Mutating an antibody interface against NikR

The surface this antibody covers on NikR, a CopG family transcriptional regulator from Haloredivivus sp., is mostly helical. One helix crosses the site, offering acidic, basic and amide side chains. The heavy chain reaches from it to a neighbouring helix with an exposed arginine, while the light chain reaches toward the N-terminal helix. Every structure and outcome here is a model's prediction, and none has been measured in an assay.

The target sequence, which may be one domain of the protein, is: MSGLHQDLNDRDELRGEMNAVIVVRHPHKHEHGISEISHRFDDVVTTQLHSKLNSEKCLEVFHTNGSAEKIIEFYNQLEGSKHTESVNILPQNTP

The starting antibody Fv is: VH: QVQLVQSGPEVKKPGTSMKISCKASGFTSGIDGAQWVRQARGQRLEWIGWIDTKSGETNYAQKFQERVTITRDMSTSTAYMELSSLRSEDTAVYYCAAGYTPHTAMYYWGQGTLVTVSS VL: DIQMTQSPSSLSASVGDRVTITCRASQSIRRNLNWYQQKPGRAPKLLIYAASFLRSGVPSRFSGSGSGTDFTLTISSLQPEDFATYYCQQSFDDPATFGQGTKLEIK

A model of the two together, with the target as the first chain:
Amino acid sequence: MSGLHQDLNDRDELRGEMNAVIVVRHPHKHEHGISEISHRFDDVVTTQLHSKLNSEKCLEVFHTNGSAEKIIEFYNQLEGSKHTESVNILPQNTP
Amino acid sequence: QVQLVQSGPEVKKPGTSMKISCKASGFTSGIDGAQWVRQARGQRLEWIGWIDTKSGETNYAQKFQERVTITRDMSTSTAYMELSSLRSEDTAVYYCAAGYTPHTAMYYWGQGTLVTVSS
Amino acid sequence: DIQMTQSPSSLSASVGDRVTITCRASQSIRRNLNWYQQKPGRAPKLLIYAASFLRSGVPSRFSGSGSGTDFTLTISSLQPEDFATYYCQQSFDDPATFGQGTKLEIK
């Protein structure tokens, strides 16, 4: 977490726009809670892939593009939610 | 860049109402959370409530629930906060602020509106 | 309501000093902690969001750290323009709440 935050801060000239993948593991029963959060960030979500891991757990993969501040806020709200078990963000560089 | 401009200062008598406007200009796409806070002289900032400007949904601090109404006009990019049944302890500088959602940081702030409530 | 307590309430420091301001939440707010700078007669200005992310355009001498209940704002080398009051604010739960402020005075 700390290393990731420092890396994002160090990319100051790229903070206006960002591409990132956000990966969320959550219980199946919390799916509506994830949707409540992601709905407020619709304008930065380009693709969402939902996968069952087993009968109780799900994986969401959000491909995001747009305001870096908004994408980081989306990540923070997911990471801080009672509905998620783990949240990972992977910034992308486009050749 | 986003700028928030608030209506001018007001002097009000107890028991009356006041309504402050907050007009946004610049590129506001994706800036969907508007919030209102106030600051009495020498006191900390106090949150009043938010509006989600896309849906019109609001939430207010319990202390203001019976007296405050927050609205928006999407055609003019303007939010409003109305506080009724004013009393002397409502004297404060009122700020509007904006962020990406009602639950994110407050990225943009209006200049503040001084409201003075006195007999 | 989640109470936010800042320390110290005020402090004096010289240009070039390293300054540390702390903020404590009455319950875990995870990383939903924001820092603002307010100069007299002016609106607050966002410095740090999500505990440690620097707002675009804020000088790199500002940094934030912490999670859960204990948070820190650090100014690595104080400049004359940093004279201000600093507020922490939680965005974890409504009502949003602010610390009482830390007034930073330049010696």

Antibody residues carry the prefix H: (heavy) or L: (light) and are numbered sequentially along each chain. Unprefixed residues belong to the target. Each variant is built on, and compared with, the best design so far, called the working design.

The first variant combines H:K54->Y, H:Y107->W, L:Y49->F and L:F53->L. H:K54 grazes H39, and H:Y107 in CDR-H3 lies against E69 and E73, hydrogen bonding to the latter. Framework residue L:Y49 covers E69, I72 and E73, while L:F53 in CDR-L2 covers H5, L8 and I72. The modelled interface deteriorates sharply. H:Y54 rests on H39, but H:W107 keeps only E69, L:F49 only I72, and L:L53 loses I72. Poorer coverage of the central helix probably contributes, though no single mutation can be blamed.

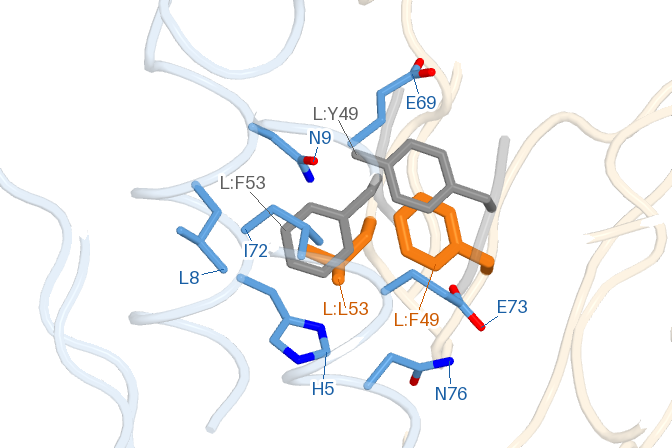
L:F53->L and L:Y49->F near H5, L8, E69, I72 and E73, with old side chains gray, new ones orange and target residues blue. Each close-up shows one of several predicted models, with close polar atoms joined by dashes; the text follows the consensus of the predictions, so the two can differ.

H:Y100->F, tried alone, removes the hydroxyl from a CDR-H3 tyrosine that lies against E69 and K70 and hydrogen bonds to E69. This is predicted to impair binding. The ring keeps both neighbours and adds E73, but the hydrogen bond disappears, as does the salt bridge from H:E57 to R40. In this setting, extra packing apparently does not repay the lost polar contacts.

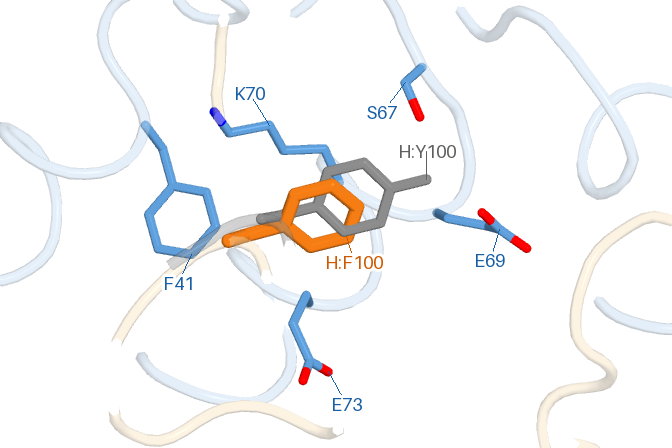
H:Y100->F beside E69, K70 and E73.

L:S52->H changes a CDR-L2 residue whose backbone hydrogen bonds to N9. The mutation is predicted to be harmless but brings no gain. Histidine keeps that bond and leans on H5, and L:R31 gains a salt bridge to E79. The position may be tolerant because its bond comes from the main chain.

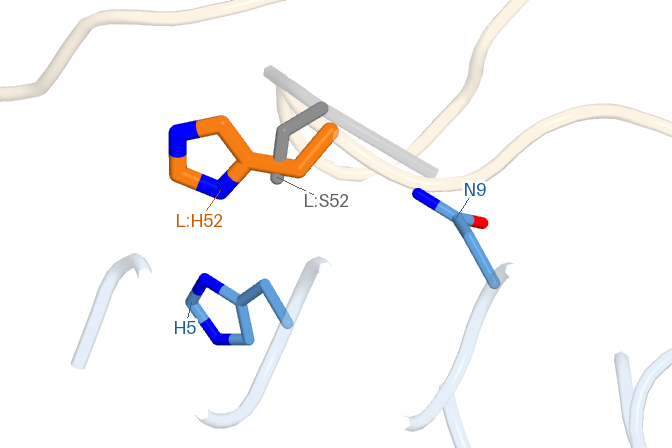
L:S52->H beside H5 and N9.

The next variant carries H:D52->A, H:Y100->F, H:A105->H and L:R30->H. H:D52 forms a salt bridge with R40, H:Y100 bonds to E69, and the H:A105 backbone bonds to E73. L:R30 touches G80 and bonds to the backbone of E79. The variant is predicted to bind far worse, and the model cannot place it reliably. Disturbing several polar contacts at once is a plausible cause.

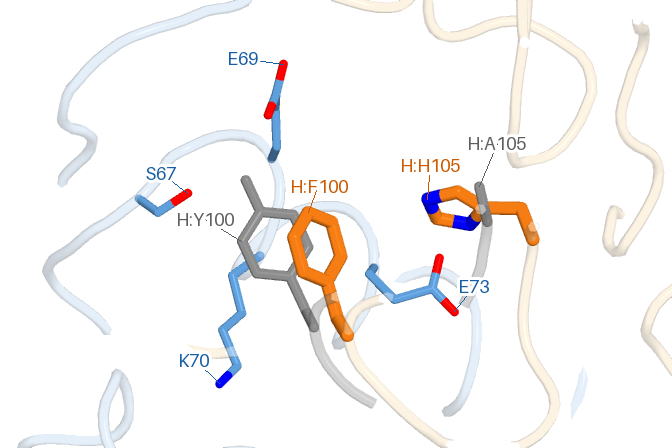
H:Y100->F and H:A105->H near E69, K70 and E73.

H:K54->T, L:R31->Y, L:L54->Y and L:S56->K come together. H:K54 and L:S56 only brush H39 and E69, respectively. L:R31 rests on H5 and bonds to N76, while L:L54 touches R15 and bonds to N9 through its backbone. The set is expected to hurt. L:Y31 lies against H5 and E79 without the N76 bond, L:Y54 trades its contacts for R11, and the other replacements make little or no contact. The lost hydrogen bonds, along with the lost H:E57 salt bridge, may outweigh the new packing.

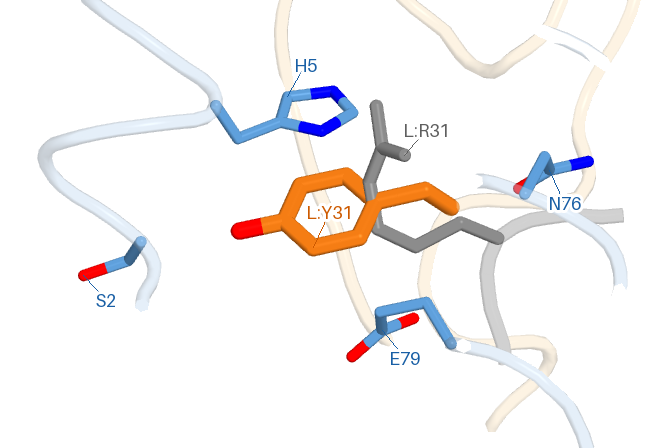
L:R31->Y near H5, N76 and E79.

H:T104->I alters a CDR-H3 threonine that sits against E73. It is predicted to be very harmful, leaving no dependable binding geometry. Isoleucine is also branched, but it is larger and has no hydroxyl, so it may crowd the glutamate or shield it from water without offering a polar partner.

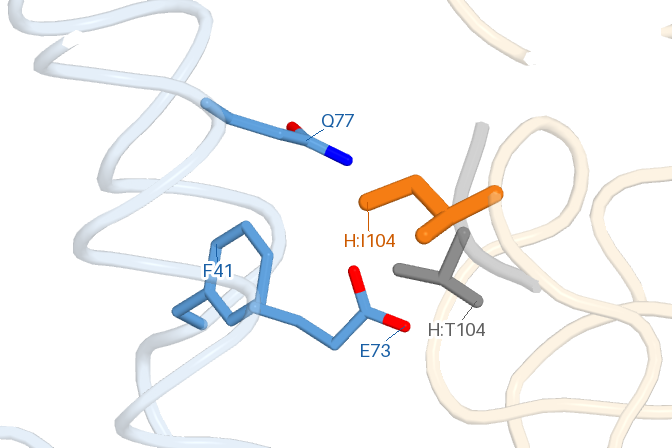
H:T104->I near F41, E73 and Q77, overlaid on the working design's pose.

Another variant joins H:G30->D, H:P102->V, L:F53->D and L:L54->V. The H:G30 backbone bonds to K70, and H:P102 skims R40. L:F53 covers H5, L8 and I72, and L:L54 meets N9 and R15. The modelled interface deteriorates. H:D30 keeps the backbone bond and H:V102 settles against R40, but L:D53 hardly reaches the target and L:V54 has no lasting contact. A carboxylate is a poor substitute for a ring on a largely nonpolar patch, which probably explains part of the loss.

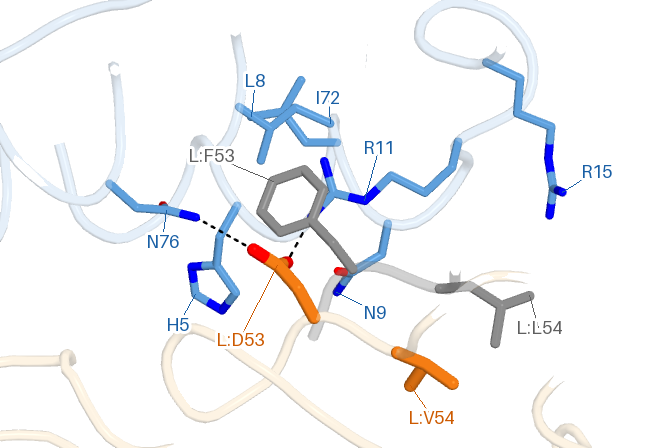
L:F53->D and L:L54->V near H5, L8, N9, R15 and I72.

H:G30->D appears again, now with H:H103->N, L:N32->F and L:S91->T. The backbones of H:G30 and H:H103 bond to K70 and Q77, respectively. L:N32 in CDR-L1 bonds to N76, and L:S91 makes no stable contact. The modelled interface improves, and all four mutations enter the working design. L:F32 spreads over N76, Q77 and G80, where glycine's lack of a side chain may leave room for a ring. H:D30 keeps its bond, H:N103 lightly touches R40 and Q77, and L:T91 stays out of contact. H:Y100 gains a backbone bond to K70, although H:T101 loses its bond to Q77. The new aromatic packing is an attractive explanation, but it is not tested alone.

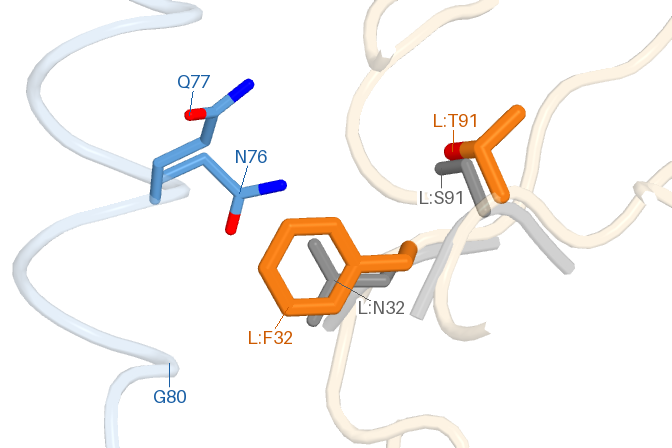
L:N32->F and L:S91->T, with N76, Q77 and G80.

L:R30->K shortens a CDR-L1 side chain that now rests on G80 and bonds to its backbone. This is predicted to improve binding and is carried forward. Lysine keeps the positive charge and both interactions, while L:S52 loses a bond to H5. The contacts do not explain the gain.

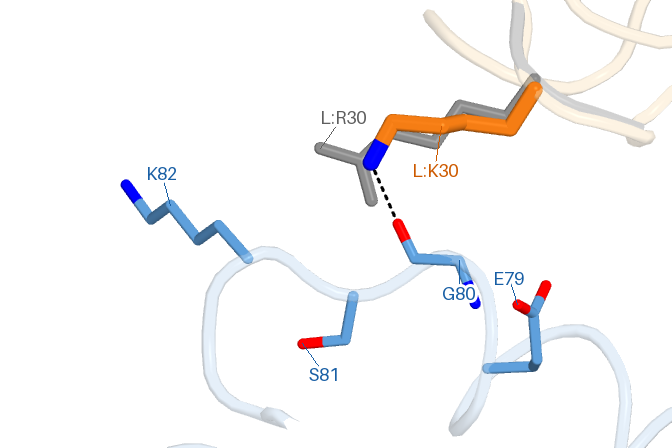
L:R30->K near E79, G80, S81 and K82.

The following variant makes H:S29->A, H:D32->L, H:Y100->R and L:F32->H. H:S29 grazes D43, and H:D32 forms a salt bridge with K70 while lying near the like-charged D43. H:Y100 now covers S67, E69 and K70, bonding to S67 and E69, and L:F32 covers N76, Q77 and G80. The combination is expected to hurt badly, and its placement is uncertain. Removing an acid near K70 while adding a positive charge there may contribute, as may losing the tyrosine ring.

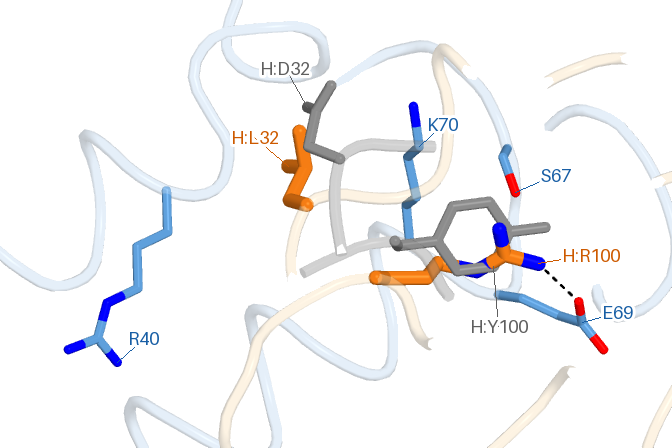
H:Y100->R and H:D32->L near R40, S67, E69 and K70.

H:G99->S adds a small side chain at a CDR-H3 position with no lasting target contact. Predicted binding is essentially unchanged, so glycine stays. Serine also makes no contact. Elsewhere H:N103 gains a bond to Q77 and H:D52 loses its salt bridge to R40, changes that may offset each other.

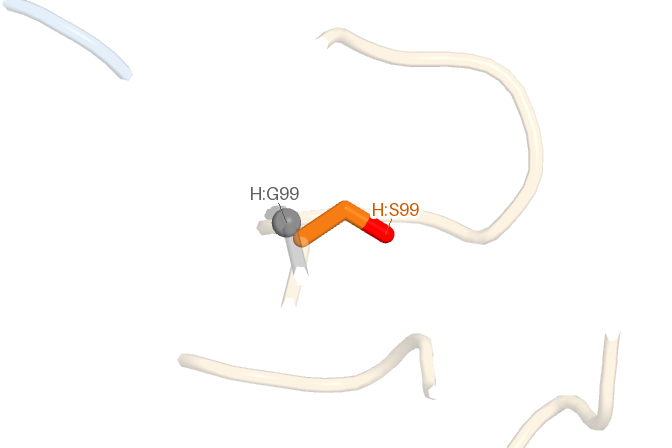
H:G99->S, with no target residue close enough to be drawn.

H:W50->Q, H:E57->W, L:Y49->W and L:L54->D are tested together. H:W50 brushes R40, and H:E57 forms a salt bridge with it. L:Y49 spans E69, I72 and E73, and the L:L54 backbone bonds to N9. The variant is predicted to bind much worse. Both heavy-chain replacements lose touch with the target, L:W49 keeps only I72, and L:D54 retains the backbone bond. Weaker engagement of R40 and the glutamates is a likely cause. Like phenylalanine earlier, tryptophan at L:49 fails to reproduce the tyrosine's contacts.

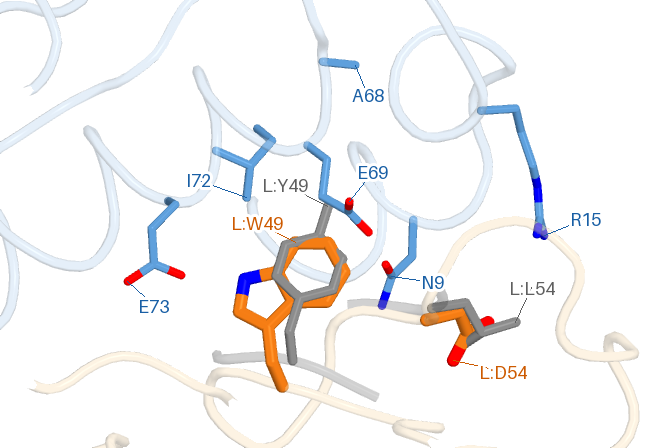
L:Y49->W and L:L54->D near N9, R15, E69, I72 and E73.

The next set is H:D32->Y, H:A34->M, H:G99->S and H:Y100->F. H:D32 lies between K70 and D43, H:Y100 bonds to S67 and E69, and the other two have no stable target contact. The modelled interface holds about level, and the working design is retained. H:Y32 only skims R40, H:M34 and H:S99 make no contact, and H:F100 covers E69, K70 and E73. Since H:Y100->F was predicted to be harmful alone, the accompanying mutations or the updated background may compensate. The hydroxyl therefore seems dispensable in some settings.

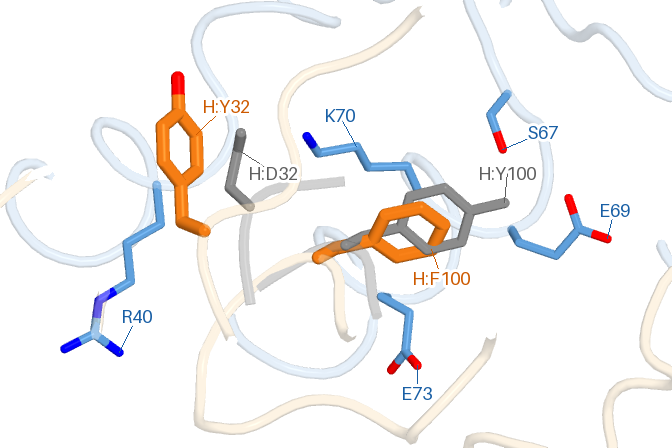
H:Y100->F and H:D32->Y near R40, S67, E69, K70 and E73.

L:R31->H replaces an arginine that now rests on H5, hydrogen bonds to it, and shares a backbone bond with N76. This is predicted to impair binding severely. Histidine touches and bonds to N76 and E79 but abandons H5. Across the interface, H:E57 loses R40 and H:A105 loses its bond to E73. Arginine's reach and charge may help hold the whole antibody in position.

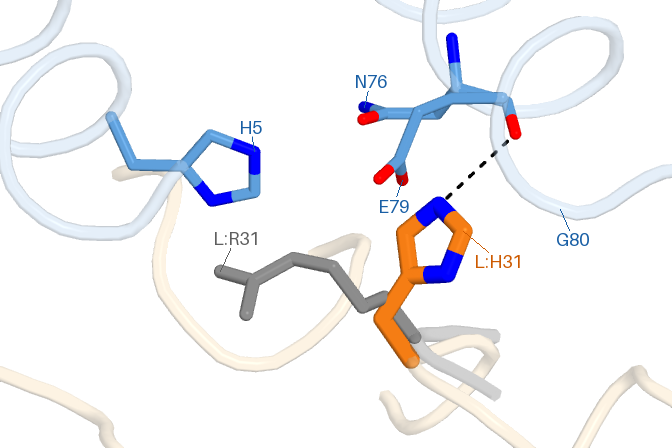
L:R31->H among H5, N76, E79 and G80.

H:Y100->S keeps a hydroxyl but removes the ring that lies across S67, E69 and K70. The modelled interface deteriorates greatly, with no trustworthy pose remaining. Serine is probably too short to fill the space or reach the same partners. Set beside the milder phenylalanine results, this suggests that the ring matters more than the hydroxyl.

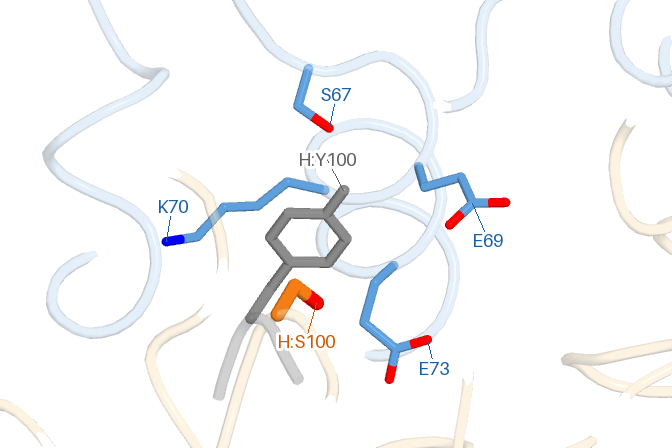
H:Y100->S near S67, E69, K70 and E73.

L:R31->N puts a short amide in place of the arginine that links H5 and N76. The mutation is expected to hurt. Asparagine only grazes N76, and although H:T101 regains its bond to Q77, the H5 contact is gone. Again, length and positive charge appear useful here.

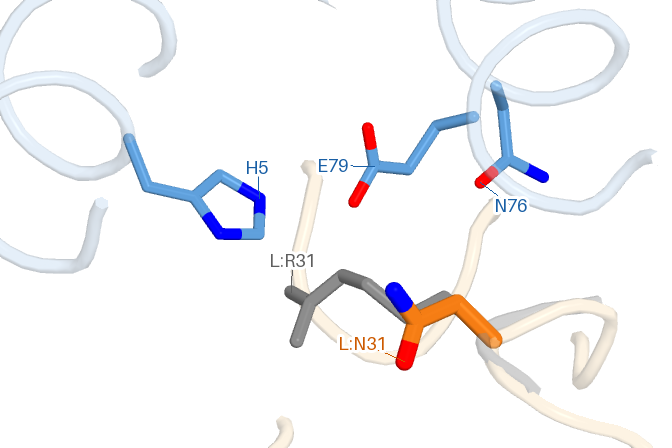
L:R31->N near H5, N76 and E79.

Another combination is H:E57->Y, H:Y100->K, H:P102->Y and H:Y107->R. H:E57 and H:P102 both engage R40, while the two tyrosines cover S67, E69, K70 and E73 between them. It is predicted to be very harmful, and the model finds no convincing placement. Positive side chains might seem suited to the glutamates, but charge alone probably cannot replace the rings' fit. The changes around R40 could also be responsible.

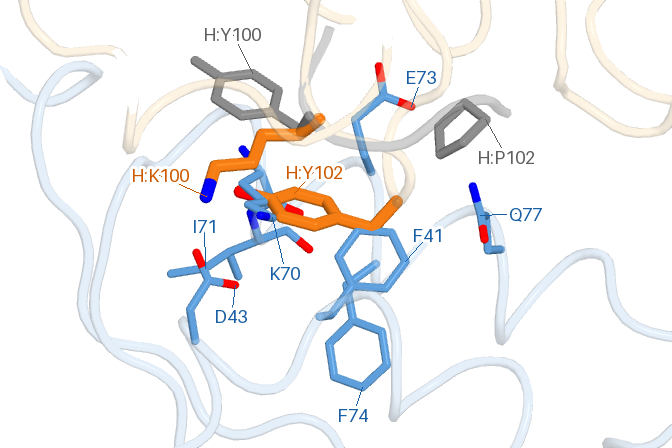
H:Y100->K and H:P102->Y near F41, K70, E73 and Q77, overlaid on the working design's pose.

H:S29->D, L:R31->I, L:S52->D and L:L54->F make up a further variant. H:S29 brushes D43, L:R31 holds H5 and N76, and the L:S52 and L:L54 backbones bond to N9. It is predicted to bind far worse. Both N9 bonds survive, L:D52 bonds to H5 and L:F54 touches N9 and R11, but H:D29 makes no contact and L:I31 scarcely reaches N76 and E79. The heavy chain also loses links to R40, S67 and E73. Given the single mutations at L:31, removing the arginine is a likely contributor.

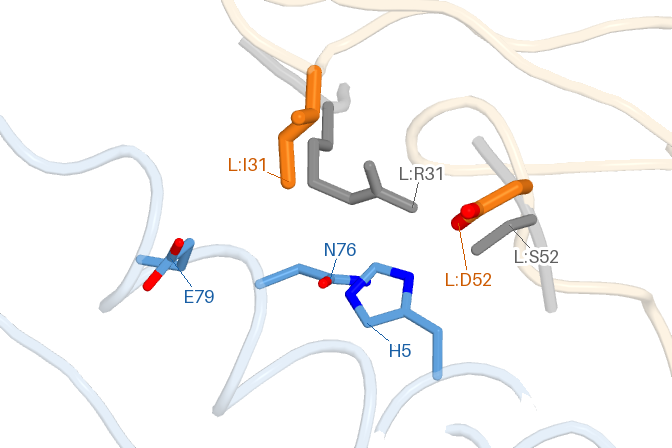
L:R31->I and L:S52->D near H5, N76 and E79.

The best design overall carries H:G30->D, H:H103->N, L:R30->K, L:N32->F and L:S91->T. It is predicted to bind better than the starting antibody, and its interface is modelled with confidence.

Its sequence is: VH: QVQLVQSGPEVKKPGTSMKISCKASGFTSDIDGAQWVRQARGQRLEWIGWIDTKSGETNYAQKFQERVTITRDMSTSTAYMELSSLRSEDTAVYYCAAGYTPNTAMYYWGQGTLVTVSS VL: DIQMTQSPSSLSASVGDRVTITCRASQSIKRFLNWYQQKPGRAPKLLIYAASFLRSGVPSRFSGSGSGTDFTLTISSLQPEDFATYYCQQTFDDPATFGQGTKLEIK

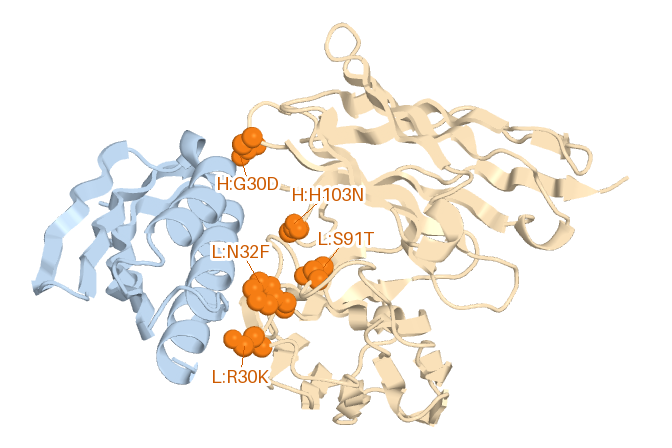
The final complex, with the target pale blue, the antibody pale orange and side chains that differ from the start as orange spheres.

For this target, the predictions favor aromatic side chains laid along the central helix, with polar groups meeting its glutamates. H:100 needs a ring over E69 and K70, preferably tyrosine, and H:104 favors threonine over isoleucine beside E73. Tyrosines at H:107 and L:49 also cover E69 and E73, and phenylalanines at L:53 and L:32 cover the L8 and I72 patch and the surface around G80, though evidence for these comes from combined mutations.

Around that core, the predictions favor arginine at L:31 reaching H5 and lysine at L:30 beside G80. In the final model, the acids H:D52 and H:E57 pair with R40, H:K54 with D42, and L:R55 with E69, while backbone bonds hold N9, K70 and E73. H:99 and L:52 tolerate the single substitutions tried without a predicted gain. The changes to avoid are removing the H:100 ring, adding nonpolar bulk at H:104, replacing L:R31, and giving up several established polar contacts for new packing at the rim.